# Reading an antibody interface on a Bet v I-like protein, one mutation at a time

The target was a Bet v I/Major latex protein domain-containing protein from the fungal order Hypocreales, possibly just one domain of it. Its binding site consisted of several loops bordered by strand residues and part of a helix.

Target sequence: MAALIKSKLLLGQVTRTFKSPISRTWALWSSFGATHLYIAGCTAVELHGFGVGSTRVLTIHGNKMHETLKYIDPDTHSLAYSIADSPGFPATGALGLIQLQKMGQDETEITWKGFADSVTPGAEEGMKQQLAKLYNDSIDKARITLEKETWV

Starting antibody Fv: VH: QVQLVQSGAEVKKPGASVKVSCKASGYTFTDYHIHWVRQAPGQGLEWMGYIYAKSGTTKYAQNFQDRVTMTRDTSISTAYMELSRLRSDDTAVYYCARSVPSPDFFFDLDYWGQGTTVTVSS VL: DIVMSQSPSSLSASVGDRVTITCKSSQSLNSFFMDKSSLAWYQQKPGKSPKLLIYWGDKLESGVPDRFSGSGSGTDFTLTISSLQPEDFATYYCQQSGSPITFGQGTKLEIK

Predicted starting complex, target first:
């Protein structure tokens, strides 16, 4: 995991909490092929393969995004995924890192970080703001799902 | 009013270098990128690269990576493009154009210089 | 690099005609964060520098007549001129606006 982010720039991060046990929270956030349940604006996802090296194609606001699972550790409740470069994204070599921490029997903390090899010059602050919005909106979406009594 | 004014026409021999200037006025030079785009006679537009005026950071198109150098002088709001080891197929009109990084990073080239004709002939 | 394919290479039309020019990219130009496309259209008259007409796929640049419009998303884009004027005879280029920038090969619009 440390090697995946070595020499990358931190684009942004958010830290939030869920009123949910860590096992339930991990079940949602580790579901690599179920991003329509917790990624803001995601309406579809197609999973190809399993484990590290598997890919997912997300449909977010009508756009297709290609991501690869790079790291997953159920013992530390951590995962990392790479994001394929695209001309509409102002960074290259982008990687997301999600880490959960148990804060109590019914309370889980999520830390979600975005990294990249490079950011287009002049775009650094705009990129940070857009990423934080995506992360916060996604956590808001996931919170509604996780805090329901009847989540399946 | 935004204006990009380029240096005059050049005639060069194969193997030489050319340096074209682009002087900006009417806006805050350091907030923008300057792109270089060339057009061979009767041909389309070919992007060569950009420089971000504030930092001097450059990105070059792969076909020009070994031969192009882009610089700027912020004290006179001027960008430069130098192309080395000229060949006859480098004969073209060379344009500078500006863009601003938007939050979504589309490089729309809203103002262009008048163009500089570079002729490479033996 | 993203390949941009324009169609047709040239066309002849009369003043008053409705004209469409198409542009296809080798990969999606949809923005990651916003409902916009990384596609622009330019007009170039002989001996002149290009002029920006349309940006973000469908936004009209300031000072451009509203007979020009852009449409499309993903990989397929169209420039439309609703009623040709004498000053509209020129060469038109599409551009994907990401990095590295690439242009279509151009469409020459001539008087019939």

All structures and binding effects here were computed estimates, which only experiments could confirm. Antibody residues are labelled VH or VL and numbered sequentially along each chain, not by an antibody scheme.

In the starting model, CDR-L1 met target Asn63, Met65, Phe89 and the helix residues Met127 and Gln130. The VH loops gathered around the target loop from Thr120 to Ala123. Each candidate added one mutation to the best design so far, the incumbent, and was compared with it.

## CDR-L1 and CDR-H2 at the target's helix and loops

The first candidate changed VL Phe33 to Tyr. The original CDR-L1 ring rested against target Phe89, Met127 and Gln130. If this mutation were made, the prediction ran, binding would probably be compromised. No reliable pose emerged, so the new contacts were unknown. Tyrosine differs only by a hydroxyl, which may have been hard to accommodate among largely nonpolar neighbours. The starting design remained the incumbent.

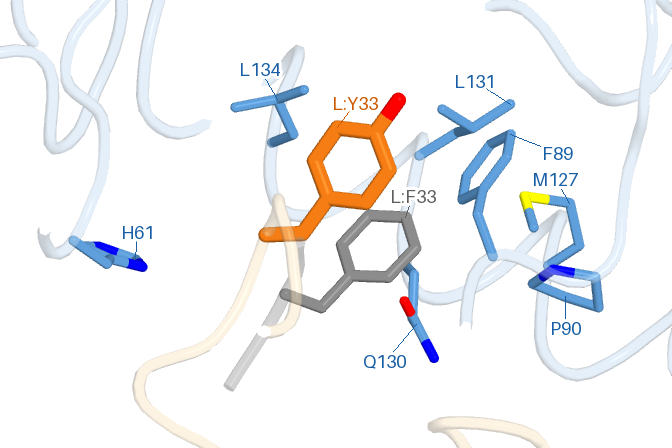
VL Phe33 to Tyr, with the old side chain in gray, the new one in orange, and target residues including Phe89, Met127 and Gln130 in blue. Dashes in these pictures mark polar contacts in a single prediction; a bond that most other predictions lack is treated as absent in the text.

The next mutation, VL Phe33 to Gln, replaced the same ring beside target Phe89 and the helix with a flexible amide. Following it, the antibody was expected to bind less tightly, and phenylalanine stayed. This complex could not be modelled with confidence either, but a polar chain was plausibly a poor substitute for a broad hydrophobic face.

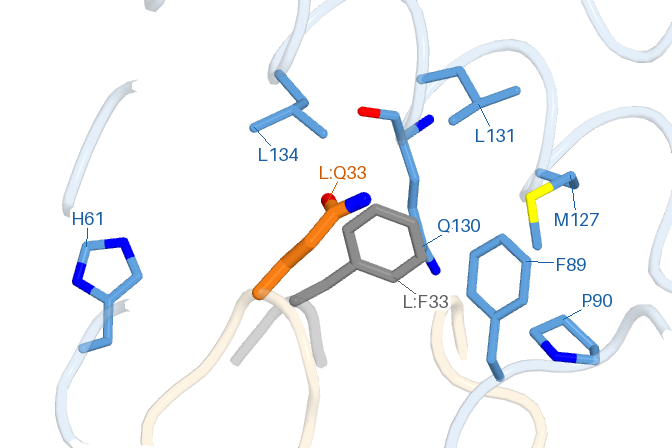
VL Phe33 to Gln, shown with target Phe89, Pro90, Met127 and Gln130.

In CDR-H2, VH Tyr50 to Thr shortened a side chain that only grazed target Thr120 and Pro121. Carrying it, the candidate was impaired in predicted binding relative to the incumbent and was set aside. With no dependable pose, contacts could not explain the loss. The tyrosine may have supported neighbouring antibody residues.

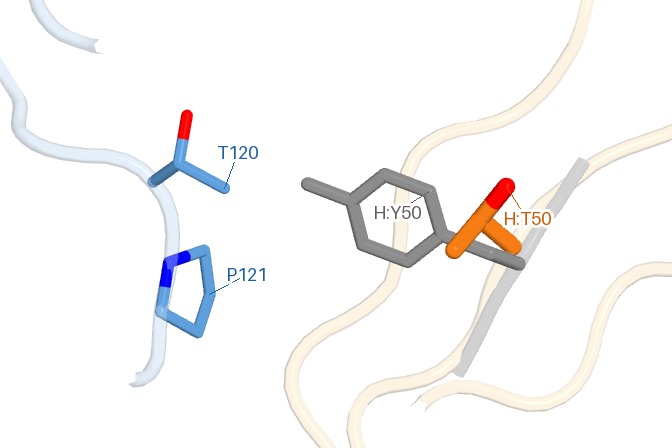
VH Tyr50 to Thr, with the variant laid onto the earlier design's pose beside target Thr120 and Pro121.

Back in CDR-L1, VL Met34 to Ser altered a residue with no consistent hold on the target. Were it made, binding would probably be improved, according to the model, and this candidate became the incumbent. The serine merely brushed target His61, and the other gains lay elsewhere. The VH Pro103 backbone hydrogen-bonded to target Gln130, VL Phe33 reached target Pro90, and VL Ser99 formed a backbone-to-backbone hydrogen bond with target Pro87. Removing an unengaged, bulky side chain may have let the surfaces settle together.

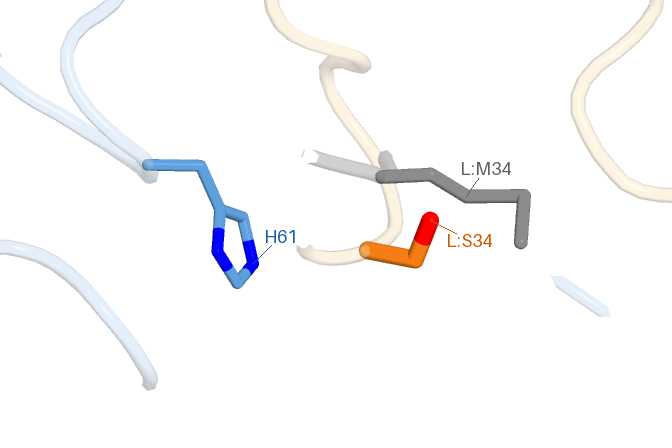
VL Met34 to Ser, shown with target His61.

## CDR-L1 and CDR-H3 around target Pro90 and Gln130

With VL Ser34 in place, VL Phe33 to Ile put a branched aliphatic group where the ring had touched target Phe89, Pro90, Met127 and Gln130. After this mutation, the antibody was predicted to bind far less tightly, so the incumbent stood. Isoleucine retained only target Gln130. In addition, VH Phe105 lost target Met127, VH Phe107 lost target Thr120, and VL Asn30 lost its hydrogen bond to the target His61 backbone. Hydrophobicity alone apparently could not replace the ring's reach and flat shape.

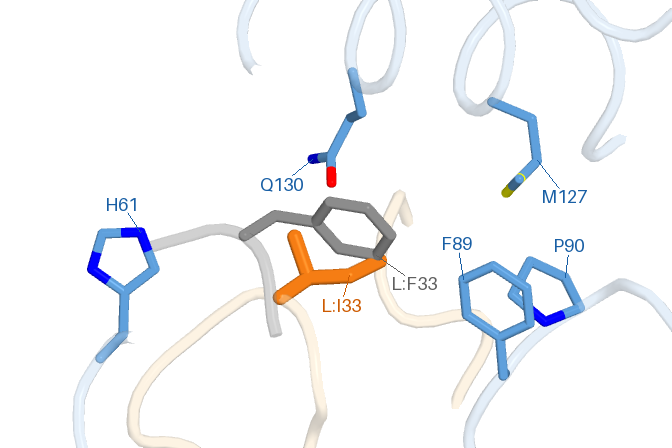
VL Phe33 to Ile among target His61, Phe89, Pro90, Met127 and Gln130.

VH Phe105 to Ile made the same exchange in CDR-H3, where the ring spanned target Pro90, Ala123, Gly126, Met127 and Gln130. With it, the candidate fell below the incumbent in computed binding and was dropped. Isoleucine lay against target Pro90, Thr120 and Ala123 but no longer reached the helix. VH Pro103 traded its hydrogen bond to target Gln130 for simple packing, VH Phe107 left target Thr120, and the VL Ser99 bond disappeared. The shorter side chain seemed unable to bridge the loops and helix.

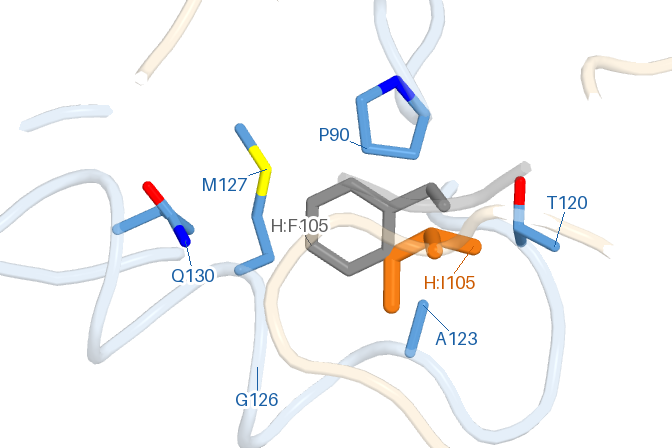
VH Phe105 to Ile, shown with target Pro90, Thr120, Ala123, Gly126, Met127 and Gln130.

VL Ser34 to Tyr enlarged the residue that skimmed target His61. If it were introduced, binding would likely be weakened, the calculation indicated, so serine was kept. Tyrosine both packed against target Gln130 and hydrogen-bonded to it. However, VH Pro103 lost its own bond to that glutamine, and VL Phe33 lost target Pro90. The new contacts may have displaced a more useful arrangement.

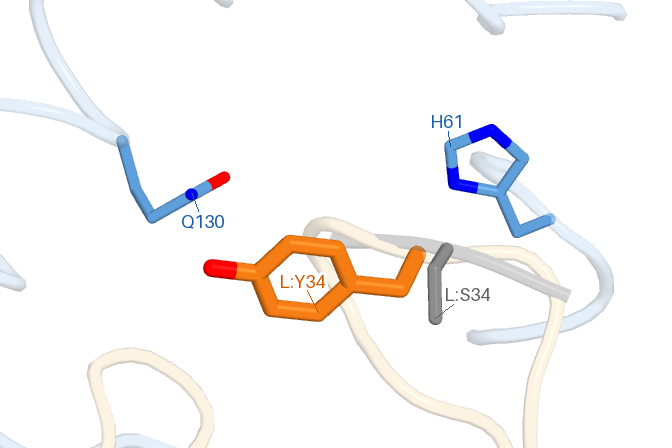
VL Ser34 to Tyr, shown with target His61 and Gln130.

VL Phe33 to Thr substituted a small polar residue for the ring lying across target Phe89, Pro90, Met127 and Gln130. Following this change, the antibody was expected to bind much less tightly, and the incumbent held. Threonine hydrogen-bonded to target Gln130 but reproduced none of the ring's packing. VH Tyr50, VH Phe107 and VL Phe32 also lost target Pro121, Thr120 and Ser86, respectively. As with isoleucine, the scattered losses suggested that the ring helped seat the whole antibody.

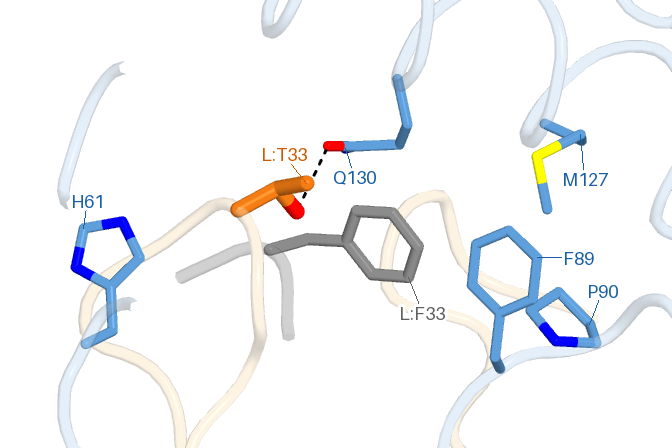
VL Phe33 to Thr among target His61, Phe89, Pro90, Met127 and Gln130.

## The VL loops at target Pro87 and His61

In CDR-L3, VL Gly98 to Phe added a side chain where glycine had only glancing contact with target Pro87. Carrying it, the candidate was improved in predicted binding over the incumbent and took its place. The ring settled against target Pro87 and Gly88. Meanwhile, VL Ile2 lost target Pro87, VL Phe32 lost target Ser86, and the VL Ser99 backbone bond went. Proline rings and the exposed backbone of glycine make good surfaces for an aromatic face, and this packing probably outweighed the losses.

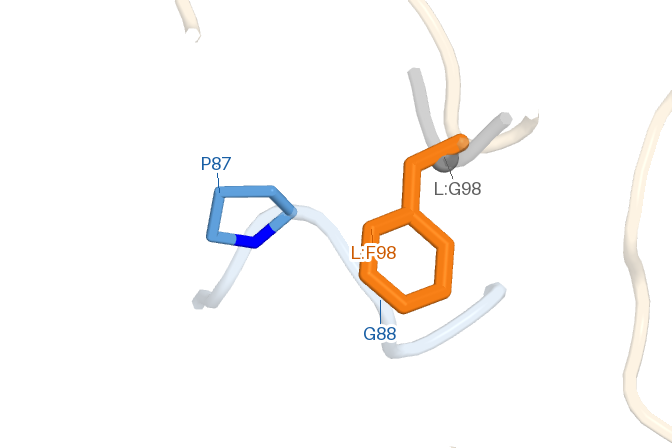
VL Gly98 to Phe beside target Pro87 and Gly88.

On that background, VL Ser34 to Thr added a methyl group to the residue lightly touching target His61. Were this mutation made, modelled binding would probably suffer, so serine remained. Threonine brushed target His61 and Gln130, and the contacts offered no clear explanation. Since methionine, tyrosine and threonine had all trailed serine, the position appeared to prefer very little bulk.

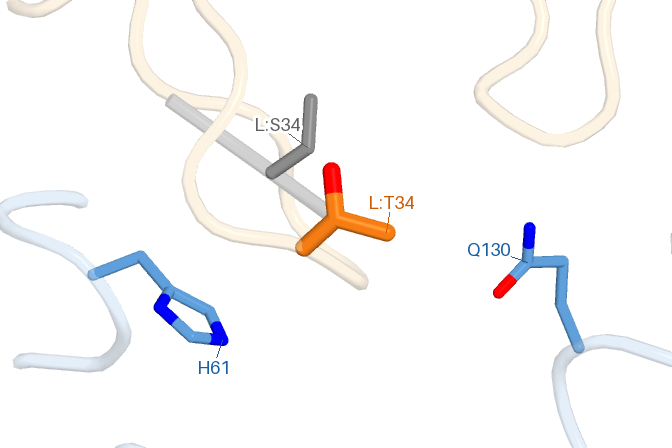
VL Ser34 to Thr, shown with target His61 and Gln130.

## CDR-H3 along the helix and CDR-L1 at target His61

VH Pro103 to Lys changed the CDR-H3 residue whose backbone hydrogen-bonded to target Gln130. Following it, the antibody was predicted to bind more tightly, and the candidate became the incumbent. The backbone bond persisted, while the lysine side chain found no evident partner. VL Ile2 regained target Pro87 and VL Phe32 regained target Ser86, although the VL Ser31 backbone lost its hydrogen bond to target Asn63. Releasing proline's constraint on the loop may have allowed a better overall fit.

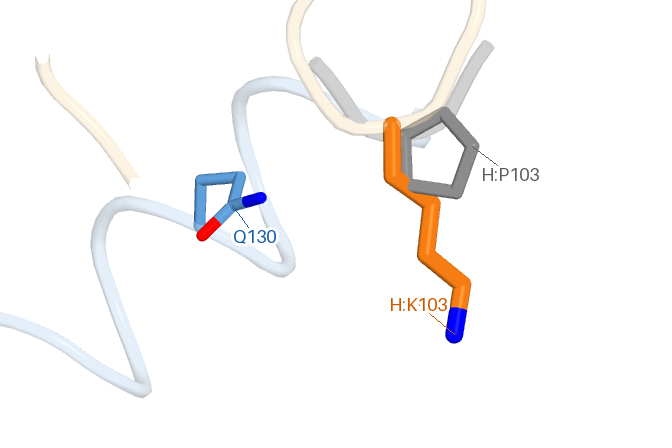
VH Pro103 to Lys, shown with target Gln130.

VH Lys103 to Gln removed the charge from that residue, which had engaged target Gln130 through its backbone. Carrying glutamine, the candidate was essentially unchanged in computed binding, and the incumbent kept its lysine. The same hydrogen bond formed. This comparison suggested that the earlier gain owed more to removing proline than to adding positive charge.

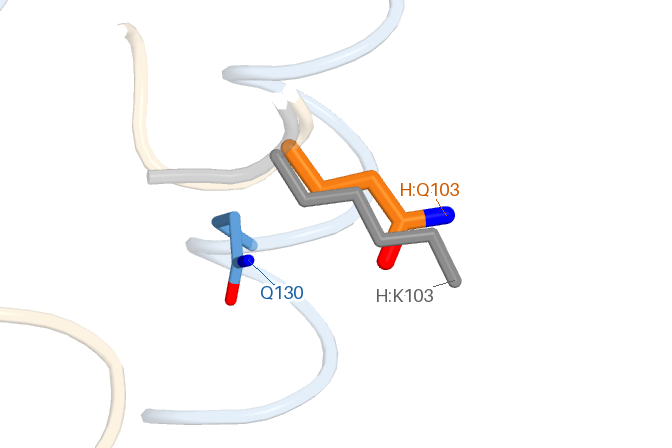
VH Lys103 to Gln, shown with target Gln130.

VL Asp35 to Glu lengthened an acidic CDR-L1 residue that hydrogen-bonded to target His61. If it were made, predicted binding would probably be about the same, so aspartate stayed. Glutamate bonded to the same histidine, implying that the contact could tolerate an extra methylene.

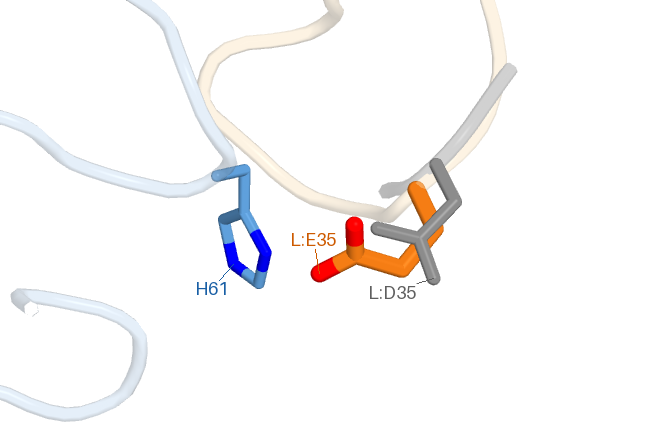
VL Asp35 to Glu beside target His61.

VH Phe105 to Leu placed another aliphatic residue where the ring covered target Pro90, Ala123, Gly126, Met127 and Gln130. After this mutation, the antibody was expected to bind less tightly, and phenylalanine was retained. Leucine kept all those partners except Gln130. VH Pro101 gained target Ala123, and VL Ser28 and the VL Ser31 backbone bonded to target Asn63. Against that, VH Tyr50, VL Phe33 and VL Phe98 lost target Pro121, Pro90 and Pro87, respectively. Like isoleucine, leucine seemed to lack the breadth to cover this patch without disturbing packing elsewhere.

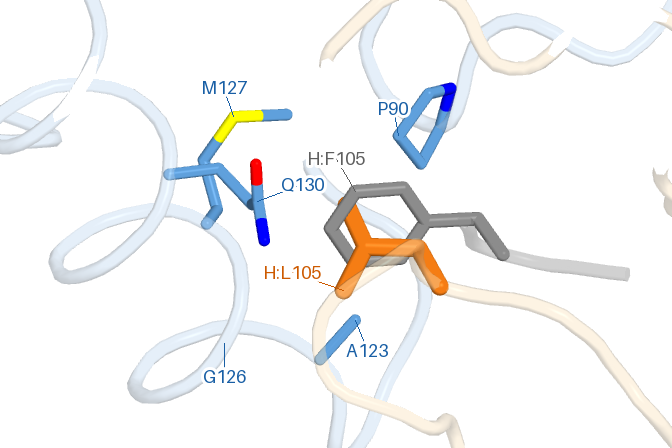
VH Phe105 to Leu among target Pro90, Ala123, Gly126, Met127 and Gln130.

## The whole interface

The best design combined VL Met34 to Ser, VL Gly98 to Phe and VH Pro103 to Lys. Its predicted binding was far better than that of the starting antibody, and its interface was modelled with confidence.

Final sequence: VH: QVQLVQSGAEVKKPGASVKVSCKASGYTFTDYHIHWVRQAPGQGLEWMGYIYAKSGTTKYAQNFQDRVTMTRDTSISTAYMELSRLRSDDTAVYYCARSVPSKDFFFDLDYWGQGTTVTVSS VL: DIVMSQSPSSLSASVGDRVTITCKSSQSLNSFFSDKSSLAWYQQKPGKSPKLLIYWGDKLESGVPDRFSGSGSGTDFTLTISSLQPEDFATYYCQQSFSPITFGQGTKLEIK

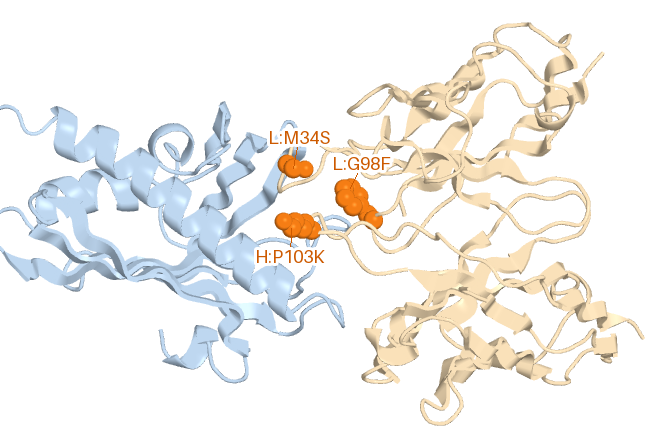
The whole final complex, with the target in pale blue, the antibody in pale orange, and side chains that differ from the start as orange spheres.

For this target, the predictions favoured aromatic faces against its proline-containing loops and the adjoining helix. VL Phe33 covered target Phe89, Pro90 and Gln130, VH Phe105 bridged target Pro90 and Ala123 to the helix, and VL Phe98 lay over target Pro87 and Gly88. VH Tyr50, beside target Pro121, was preferred to threonine. VH His33, Tyr52, Thr57 and Phe107 also held that loop, while VL Asn30 and Phe32 engaged the region around target Asn63, although these positions were not varied.

Around this core, the predictions favoured a small serine at VL 34, either acidic residue at VL 35 facing target His61, and lysine or glutamine over proline at VH 103, whose backbone bonded to target Gln130. They argued against extra bulk at VL 34, aliphatic replacements for VL Phe33 or VH Phe105, and polar groups at VL 33, even when a substitute brought a new hydrogen bond.